Fitting an antibody to the aromatic face of CspD

The cold shock-like protein CspD of Escherichia coli poses a mixed chemical problem. Its strands expose aromatic rings, while the neighboring loops carry lysines and asparagines. A binder has to cover the greasy surface without leaving those polar groups stripped of water and short of partners.

Target sequence: MEKGTVKWFNNAKGFGFICPEGGGEDIFAHYSTIQMDGYRTLKAGQSVQFDVHQGPKGNHASVIVPVEVEAAVA

Starting antibody Fv: VH: EVQLVQSGAEVKKPGSSVKVSCKASGGNFSDDGISWVRQAPGQGLEWMGGIFLIIDTANYAQKFQGRVTITADESTSTAYMELSSLRSEDTAVYYCAREPARDPYSGGLFDSWGQGTLVTVSS VL: NFMLTQPHSVSESPGKTVTISCTRSSGSIGSNFVYWYQQRPGSAPTTVIYRNSDRPSGVPDRFSGSIDSSSNSASLTISGLKTEDEADYYCQSPGNTPGTQVFGGGTKLTVL

Predicted starting complex, target first:
Amino acid sequence: MEKGTVKWFNNAKGFGFICPEGGGEDIFAHYSTIQMDGYRTLKAGQSVQFDVHQGPKGNHASVIVPVEVEAAVA
Amino acid sequence: EVQLVQSGAEVKKPGSSVKVSCKASGGNFSDDGISWVRQAPGQGLEWMGGIFLIIDTANYAQKFQGRVTITADESTSTAYMELSSLRSEDTAVYYCAREPARDPYSGGLFDSWGQGTLVTVSS
Amino acid sequence: NFMLTQPHSVSESPGKTVTISCTRSSGSIGSNFVYWYQQRPGSAPTTVIYRNSDRPSGVPDRFSGSIDSSSNSASLTISGLKTEDEADYYCQSPGNTPGTQVFGGGTKLTVL
């Protein structure tokens, strides 16, 4: 898995982009690939691990795992 | 500045299908969301569904699940809406509308609208 | 999903102020942005307010939008009413499922 930081994520659209730690093009992030319980979302600046799939419309994450879930509320 | 031009009016029989086109110009079509919104005579706006081209994924209103298909052809910058099993209550003006997909602050905005396509369903 | 409820019609005299409400049935009105569209007879809708309170270029500053958390509603306010403001007005907001949308039922504004 690669590491990166969420550039932005829009809940209404259900997608956003990840900046890879090593640089390069932004990675497309869809909410359905986020591995978490409850409402699947990300926040700008959040650290994530992800696998990359190269598709015809560019690089997109096939699996996204949040690394530091600071605002996990019971 | 994005412009959306739709196909012309149609008269259809009950039980048939209609496919309405929406051609975009003046932008980057692959970065857009295209939604379909209909309006029956004297009625309000009703969201039917939409497609985000960046993810090639369509979402539909539950009312239209199973009857509506929304697709796009990036080579012609054209979105399509096909509604099947037509009934008289499907008589409406059908609008396409653009949502900017790469703008982090525009979730849900329809910033450009097509001129509308009248579909009349009658026997 | 939730509903967005608008009054069916409102009327007011030229020069006066009108407010059109848009009340969300469940969940917070503040969860997503609210957009407002004007539709004149025979025409496609046009945006008059985006992101709750912002005006697109070309929309007069007498159009304003606001959010009221206590009543769980959005409002479109039109001051200095003109006869050309006579139109249907719709609020709209993203739905609970990502990529989905909800329109209010629409409000017919009559300027008498």

H: and L: mark the antibody's heavy and light chains, and target residues have no prefix. Numbering is sequential along each chain. All structures and binding effects here come from a prediction model, so they are presumably sensible guesses, but none is measured.

At the start, CDR-H2 lies against F15, F17 and F28, CDR-H3 reaches W8, N10, K13 and F17, and CDR-L3 meets A12, G14 and Y31. Each design mutates the incumbent, meaning the best design so far.

The first design pairs L:N96->I with L:G99->W in CDR-L3. The asparagine has no stable target contact, while the glycine shares a backbone-to-backbone hydrogen bond with A12. Predicted affinity is lower. The model cannot place the antibody reliably, leaving the cause open.

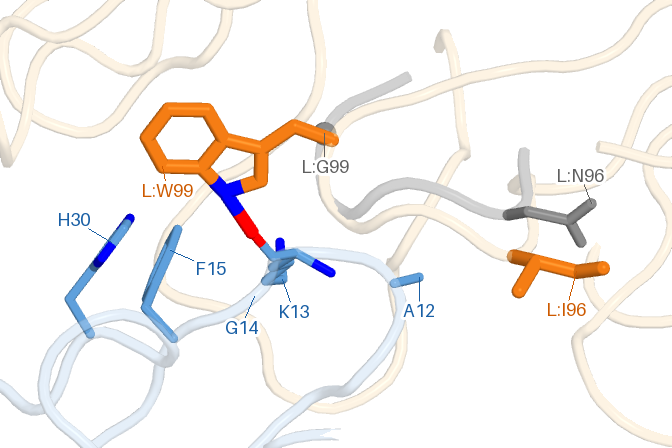
L:G99->W and L:N96->I near A12, K13 and F15, with old side chains gray, new ones orange and target residues blue. These views use one predicted model apiece and draw its polar contacts as dashes; the text goes by what most predictions agree on, which may be fewer bonds.

In CDR-H3, H:R102->M and H:D103->Y replace an arginine resting on F17 and an aspartate grazing K13. This design scores below the incumbent. No dependable binding geometry emerges, and the two lost charges cannot be judged separately.

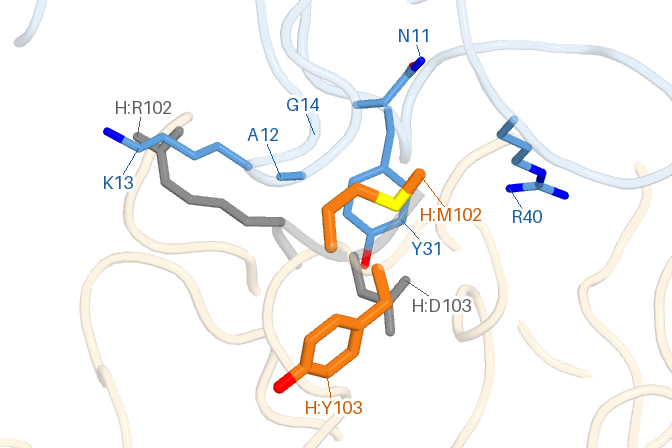
H:R102->M and H:D103->Y near N11, K13 and Y31, with the old binder overlaid on the new pose.

H:L53->T changes a CDR-H2 residue whose backbone hydrogen-bonds to K57. The mutation is predicted to be beneficial and is carried forward. Threonine keeps that bond, while H:A101 gains a backbone bond to K13 and contact with F15, and H:F52 leaves K13. A smaller, more polar side chain may let the heavy-chain loops settle differently.

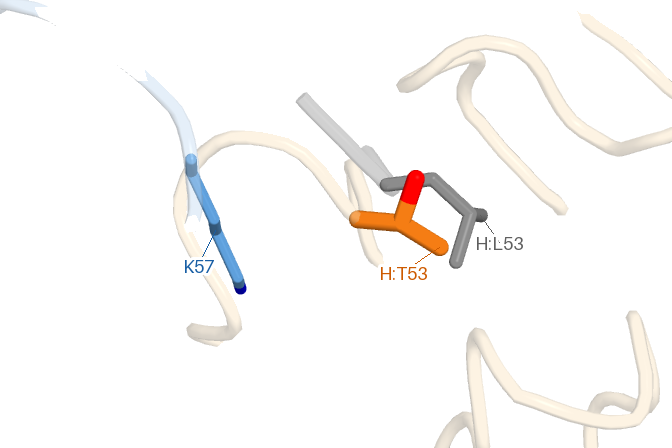
H:L53->T beside K57.

Next, H:R102->L alters the arginine on F17, and L:P98->H replaces a CDR-L3 proline lying against G14 and Y31. Together they lower predicted affinity. Leucine still meets F17, and histidine adds hydrogen bonds to Y39 and the backbones of N11 and R40, but H:A101 leaves F15. Losing the arginine may outweigh the new bonds, though neither mutation is isolated.

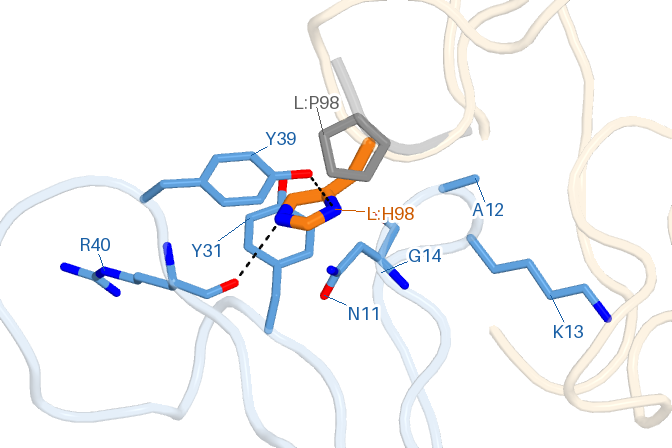
L:P98->H among N11, G14, Y31, Y39 and R40.

H:F52->L removes a CDR-H2 ring that touches F15, while H:P100->Y changes a CDR-H3 residue whose backbone bonds to K13. The pair is predicted to be deleterious. The complex is too uncertain to interpret, although lost aromatic packing is a plausible cost.

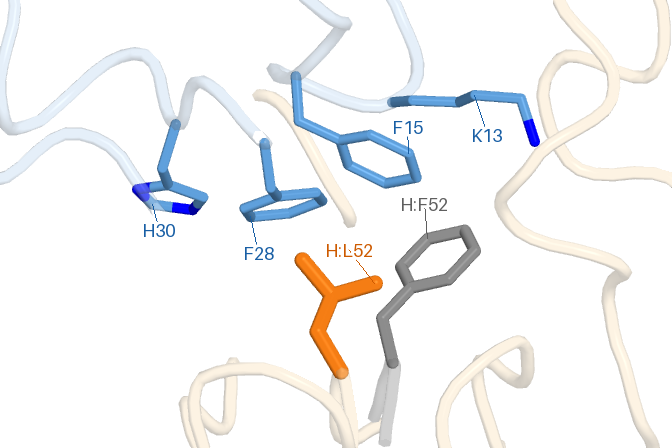
H:F52->L near K13, F15, F28 and H30.

H:G107->H adds a ring where a CDR-H3 glycine skims N10, A12 and K13. The design scores far below the incumbent and has no trustworthy pose. In these surroundings, the loop may need glycine's small size or flexibility.

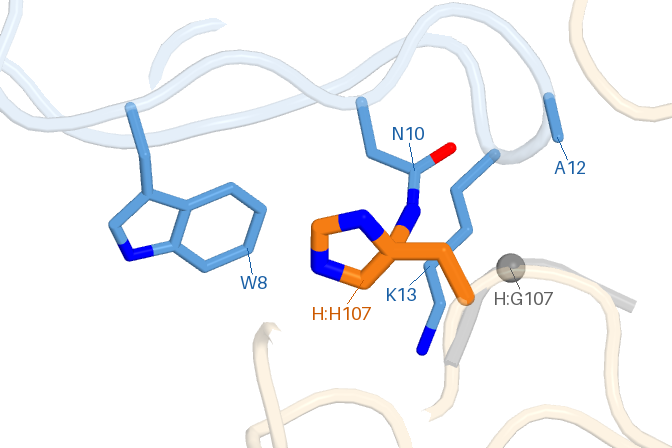
H:G107->H near W8, N10, A12 and K13.

H:E99->Q neutralizes a CDR-H3 glutamate that is only marginally in contact with K13 in the incumbent. Predicted affinity is lower. Glutamine finds no lasting partner, H:A101 leaves F15 and H:F52 returns to K13. The negative charge probably helps near the lysine even without a steady salt bridge.

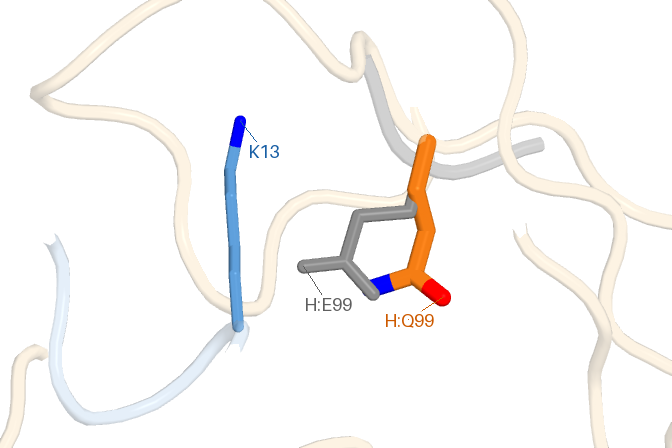
H:E99->Q beside K13.

Combining H:R102->L with H:G107->H changes both the arginine on F17 and the glycine near N10, A12 and K13. The result scores below the incumbent, with no reliable structure to explain why.

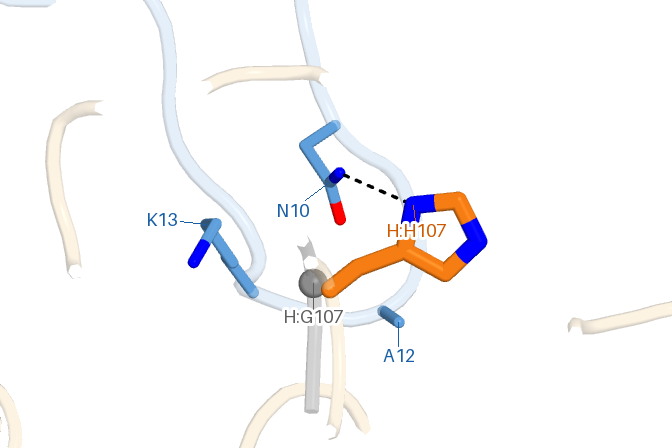
H:G107->H with N10, A12 and K13.

Another design joins H:G107->H, at that same glycine, to L:P98->H, at the proline against G14 and Y31. Predicted affinity is far lower, and the placement is again uncertain. The light-chain histidine does not by itself rescue the heavy-chain one.

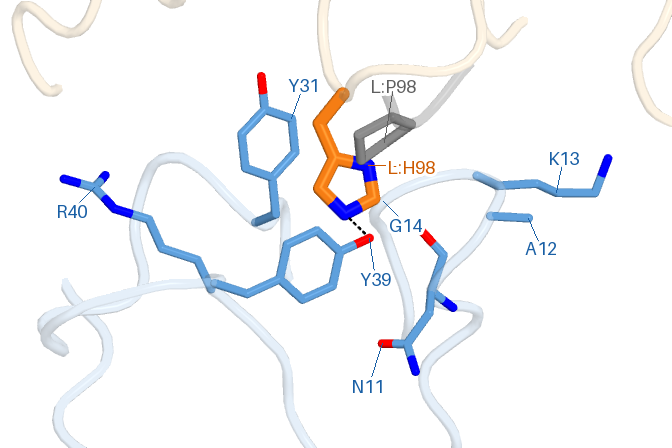
L:P98->H near N11, Y31, Y39 and R40.

L:P98->H now accompanies H:D56->G, so the proline on G14 and Y31 goes along with a CDR-H2 aspartate that brushes K57. This design scores slightly above the incumbent and replaces it. Histidine nestles against N11, G14, Y31 and Y39, hydrogen-bonding to Y39 and the N11 and R40 backbones. The glycine has no steady contact, but H:I54 gains F15 as H:I55 loses F28. A polar ring plausibly suits the tyrosine-lined patch, though either mutation could supply the small gain.

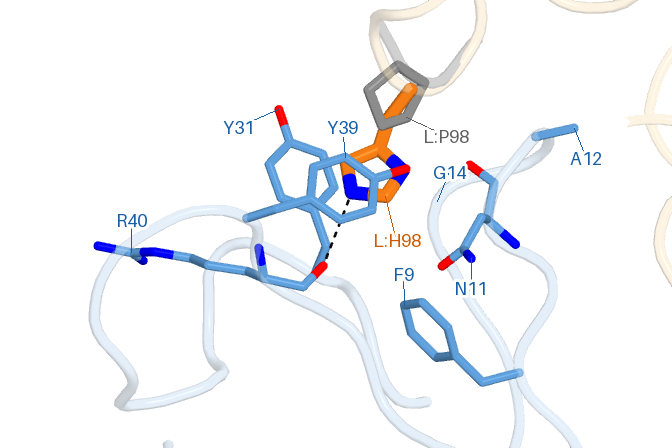
L:P98->H with N11, G14, Y31, Y39 and R40.

On this background, H:G107->H is paired with L:Q101->L. The glycine lightly touches N10, A12 and K13, while the CDR-L3 glutamine has no regular target partner. Predicted affinity is far higher, and both mutations are kept. Histidine lies against A12 and K13, the backbones of H:D103 and H:S106 bond to N10, and H:I55 regains F28. Losses include a salt bridge from H:E99 to K13.

The leucine makes no steady target contact, so it may help by shaping how the antibody's loops meet. Only L:Q101->L and H:D56->G distinguish this design from the earlier one with both histidines, suggesting that one or both let H:H107 fit.

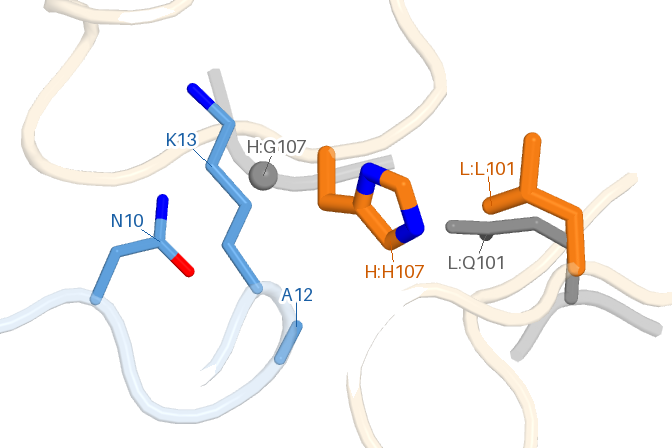
H:G107->H and L:Q101->L with N10, A12 and K13.

H:I54->S puts a small polar group where CDR-H2 presses on F17 and F28. It is predicted to be strongly deleterious. Serine loses both rings and merely grazes K57, and contacts elsewhere with H30, F15 and N10 also go. The phenylalanines apparently need a sizable hydrophobic partner.

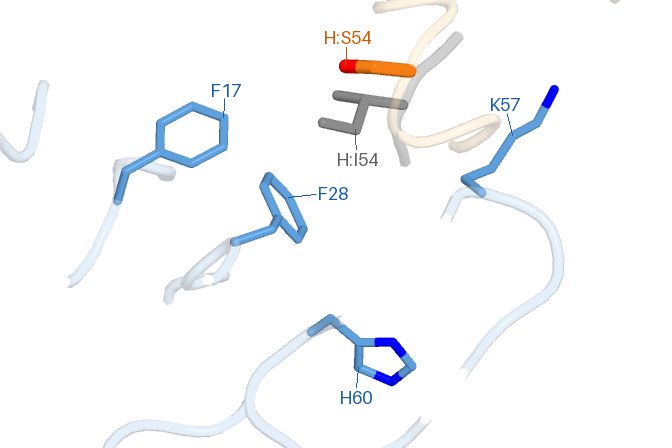
H:I54->S near F17, F28, K57 and H60.

H:I55->E changes the neighboring isoleucine, which covers F15, F28 and H30, and comes with L:G99->W at the glycine bonded to A12. The combination is predicted to be neutral and is not kept. Glutamate retains F28 and hydrogen-bonds to H30, while tryptophan preserves the backbone bond and leans on A12 and K13. These gains may be offset by reduced F15 coverage and lost CDR-H3 backbone bonds to K13.

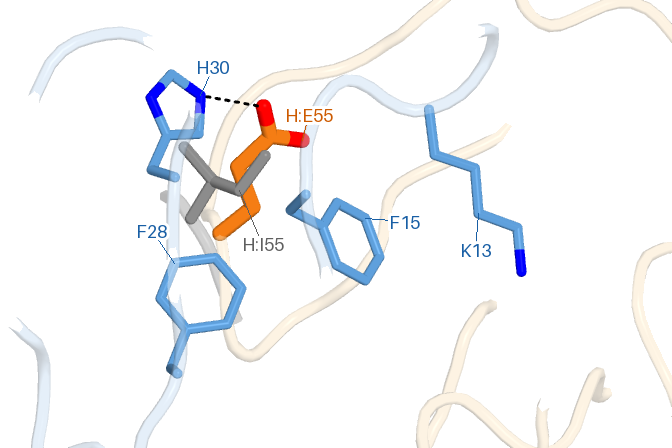
H:I55->E near F15, F28 and H30.

L:G99->D gives an acidic side chain to the glycine bonded to A12. Predicted affinity falls sharply, and the model finds no convincing pose. Since tryptophan fits in the previous design, charge or backbone preference seems a likelier problem than size.

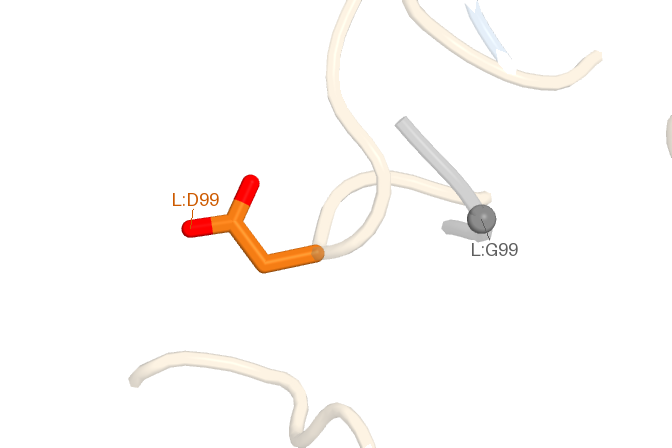
L:G99->D with the old binder overlaid on the new pose and no target residue close enough to draw.

H:D103->L and H:S106->W replace CDR-H3 residues whose backbones both bond to N10 and K13. The design scores far below the incumbent. Its contacts cannot be read with confidence, but the small polar side chains may support the loop shape that presents those backbones.

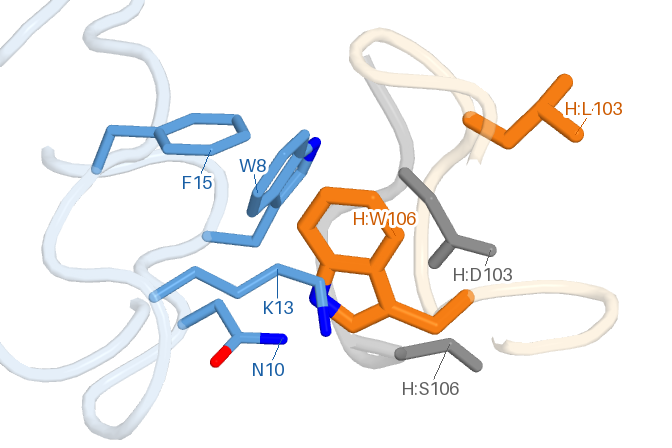
H:D103->L and H:S106->W near W8, N10, K13 and F15, with the old binder overlaid on the new pose.

In CDR-L1, L:N32->L changes a residue in glancing contact with A12. Predicted affinity is about the same, so the incumbent stays. Leucine is just as peripheral, which may explain the indifference, although H:I54 gains a backbone bond to H60.

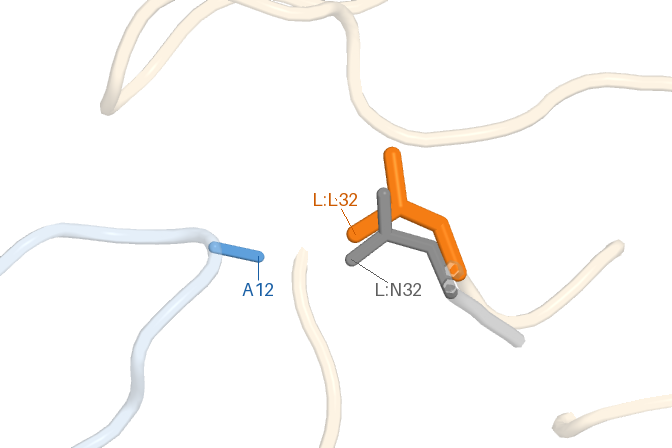
L:N32->L beside A12.

H:P100->Y, now alone, replaces the proline whose backbone bonds to K13. It scores level with the incumbent and is not adopted. The bond survives, so it seems not to require proline, while packing shifts elsewhere. This casts suspicion on H:F52->L in the earlier pair, though the background differs.

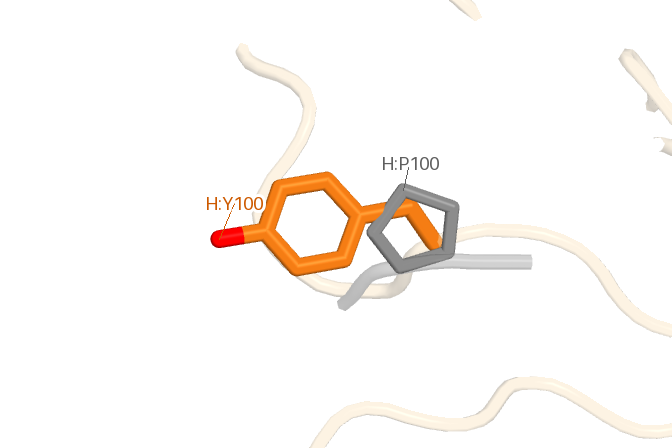
H:P100->Y, with no target residue close enough to draw.

H:T57->E adds a charge at a CDR-H2 position without a steady target contact. The mutation is predicted to be deleterious. Glutamate also finds no partner, while H:D103 loses its bond to N10 and L:H98 leaves K13. The cost appears indirect, and its cause is unclear.

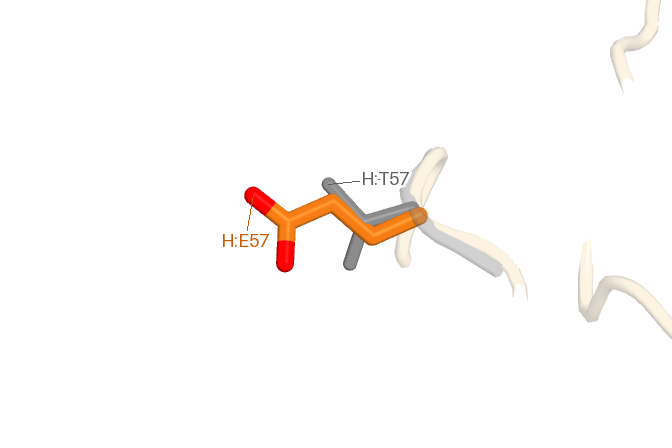
H:T57->E, with no target residue within drawing range.

The best design overall carries H:L53->T, H:D56->G, H:G107->H, L:P98->H and L:Q101->L. Its predicted affinity is far higher than that of the starting antibody, and its interface is modelled with moderate confidence.

Final sequence: VH: EVQLVQSGAEVKKPGSSVKVSCKASGGNFSDDGISWVRQAPGQGLEWMGGIFTIIGTANYAQKFQGRVTITADESTSTAYMELSSLRSEDTAVYYCAREPARDPYSHGLFDSWGQGTLVTVSS VL: NFMLTQPHSVSESPGKTVTISCTRSSGSIGSNFVYWYQQRPGSAPTTVIYRNSDRPSGVPDRFSGSIDSSSNSASLTISGLKTEDEADYYCQSPGNTHGTLVFGGGTKLTVL

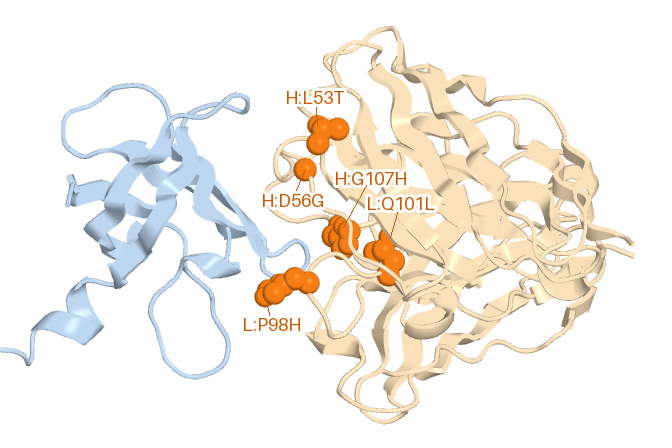
The final complex, with the target pale blue, the binder pale orange and side chains that differ from the start as orange spheres.

The predictions favor hydrophobic cover for F15, F17 and F28, supplied by H:F52, H:I55 and, most clearly, H:I54, with H:R102 retained against F17. They prefer threonine to leucine at H:53, beside K57. Around N10, A12 and K13, they favor backbone hydrogen bonds from CDR-H3 and L:G99, with small polar residues at H:103 and H:106 and an acid at H:99. Histidine at L:98 can fill the patch by Y31 and Y39, whereas histidine at H:107 is favored only in the company of the other retained mutations.

They argue against a small polar residue at H:54, acids at L:99 or H:57, and bulky hydrophobic groups at H:103 and H:106 together. For this target, the modelled preference is a binder that covers the rings while keeping its loops in shape to pair with the polar rim.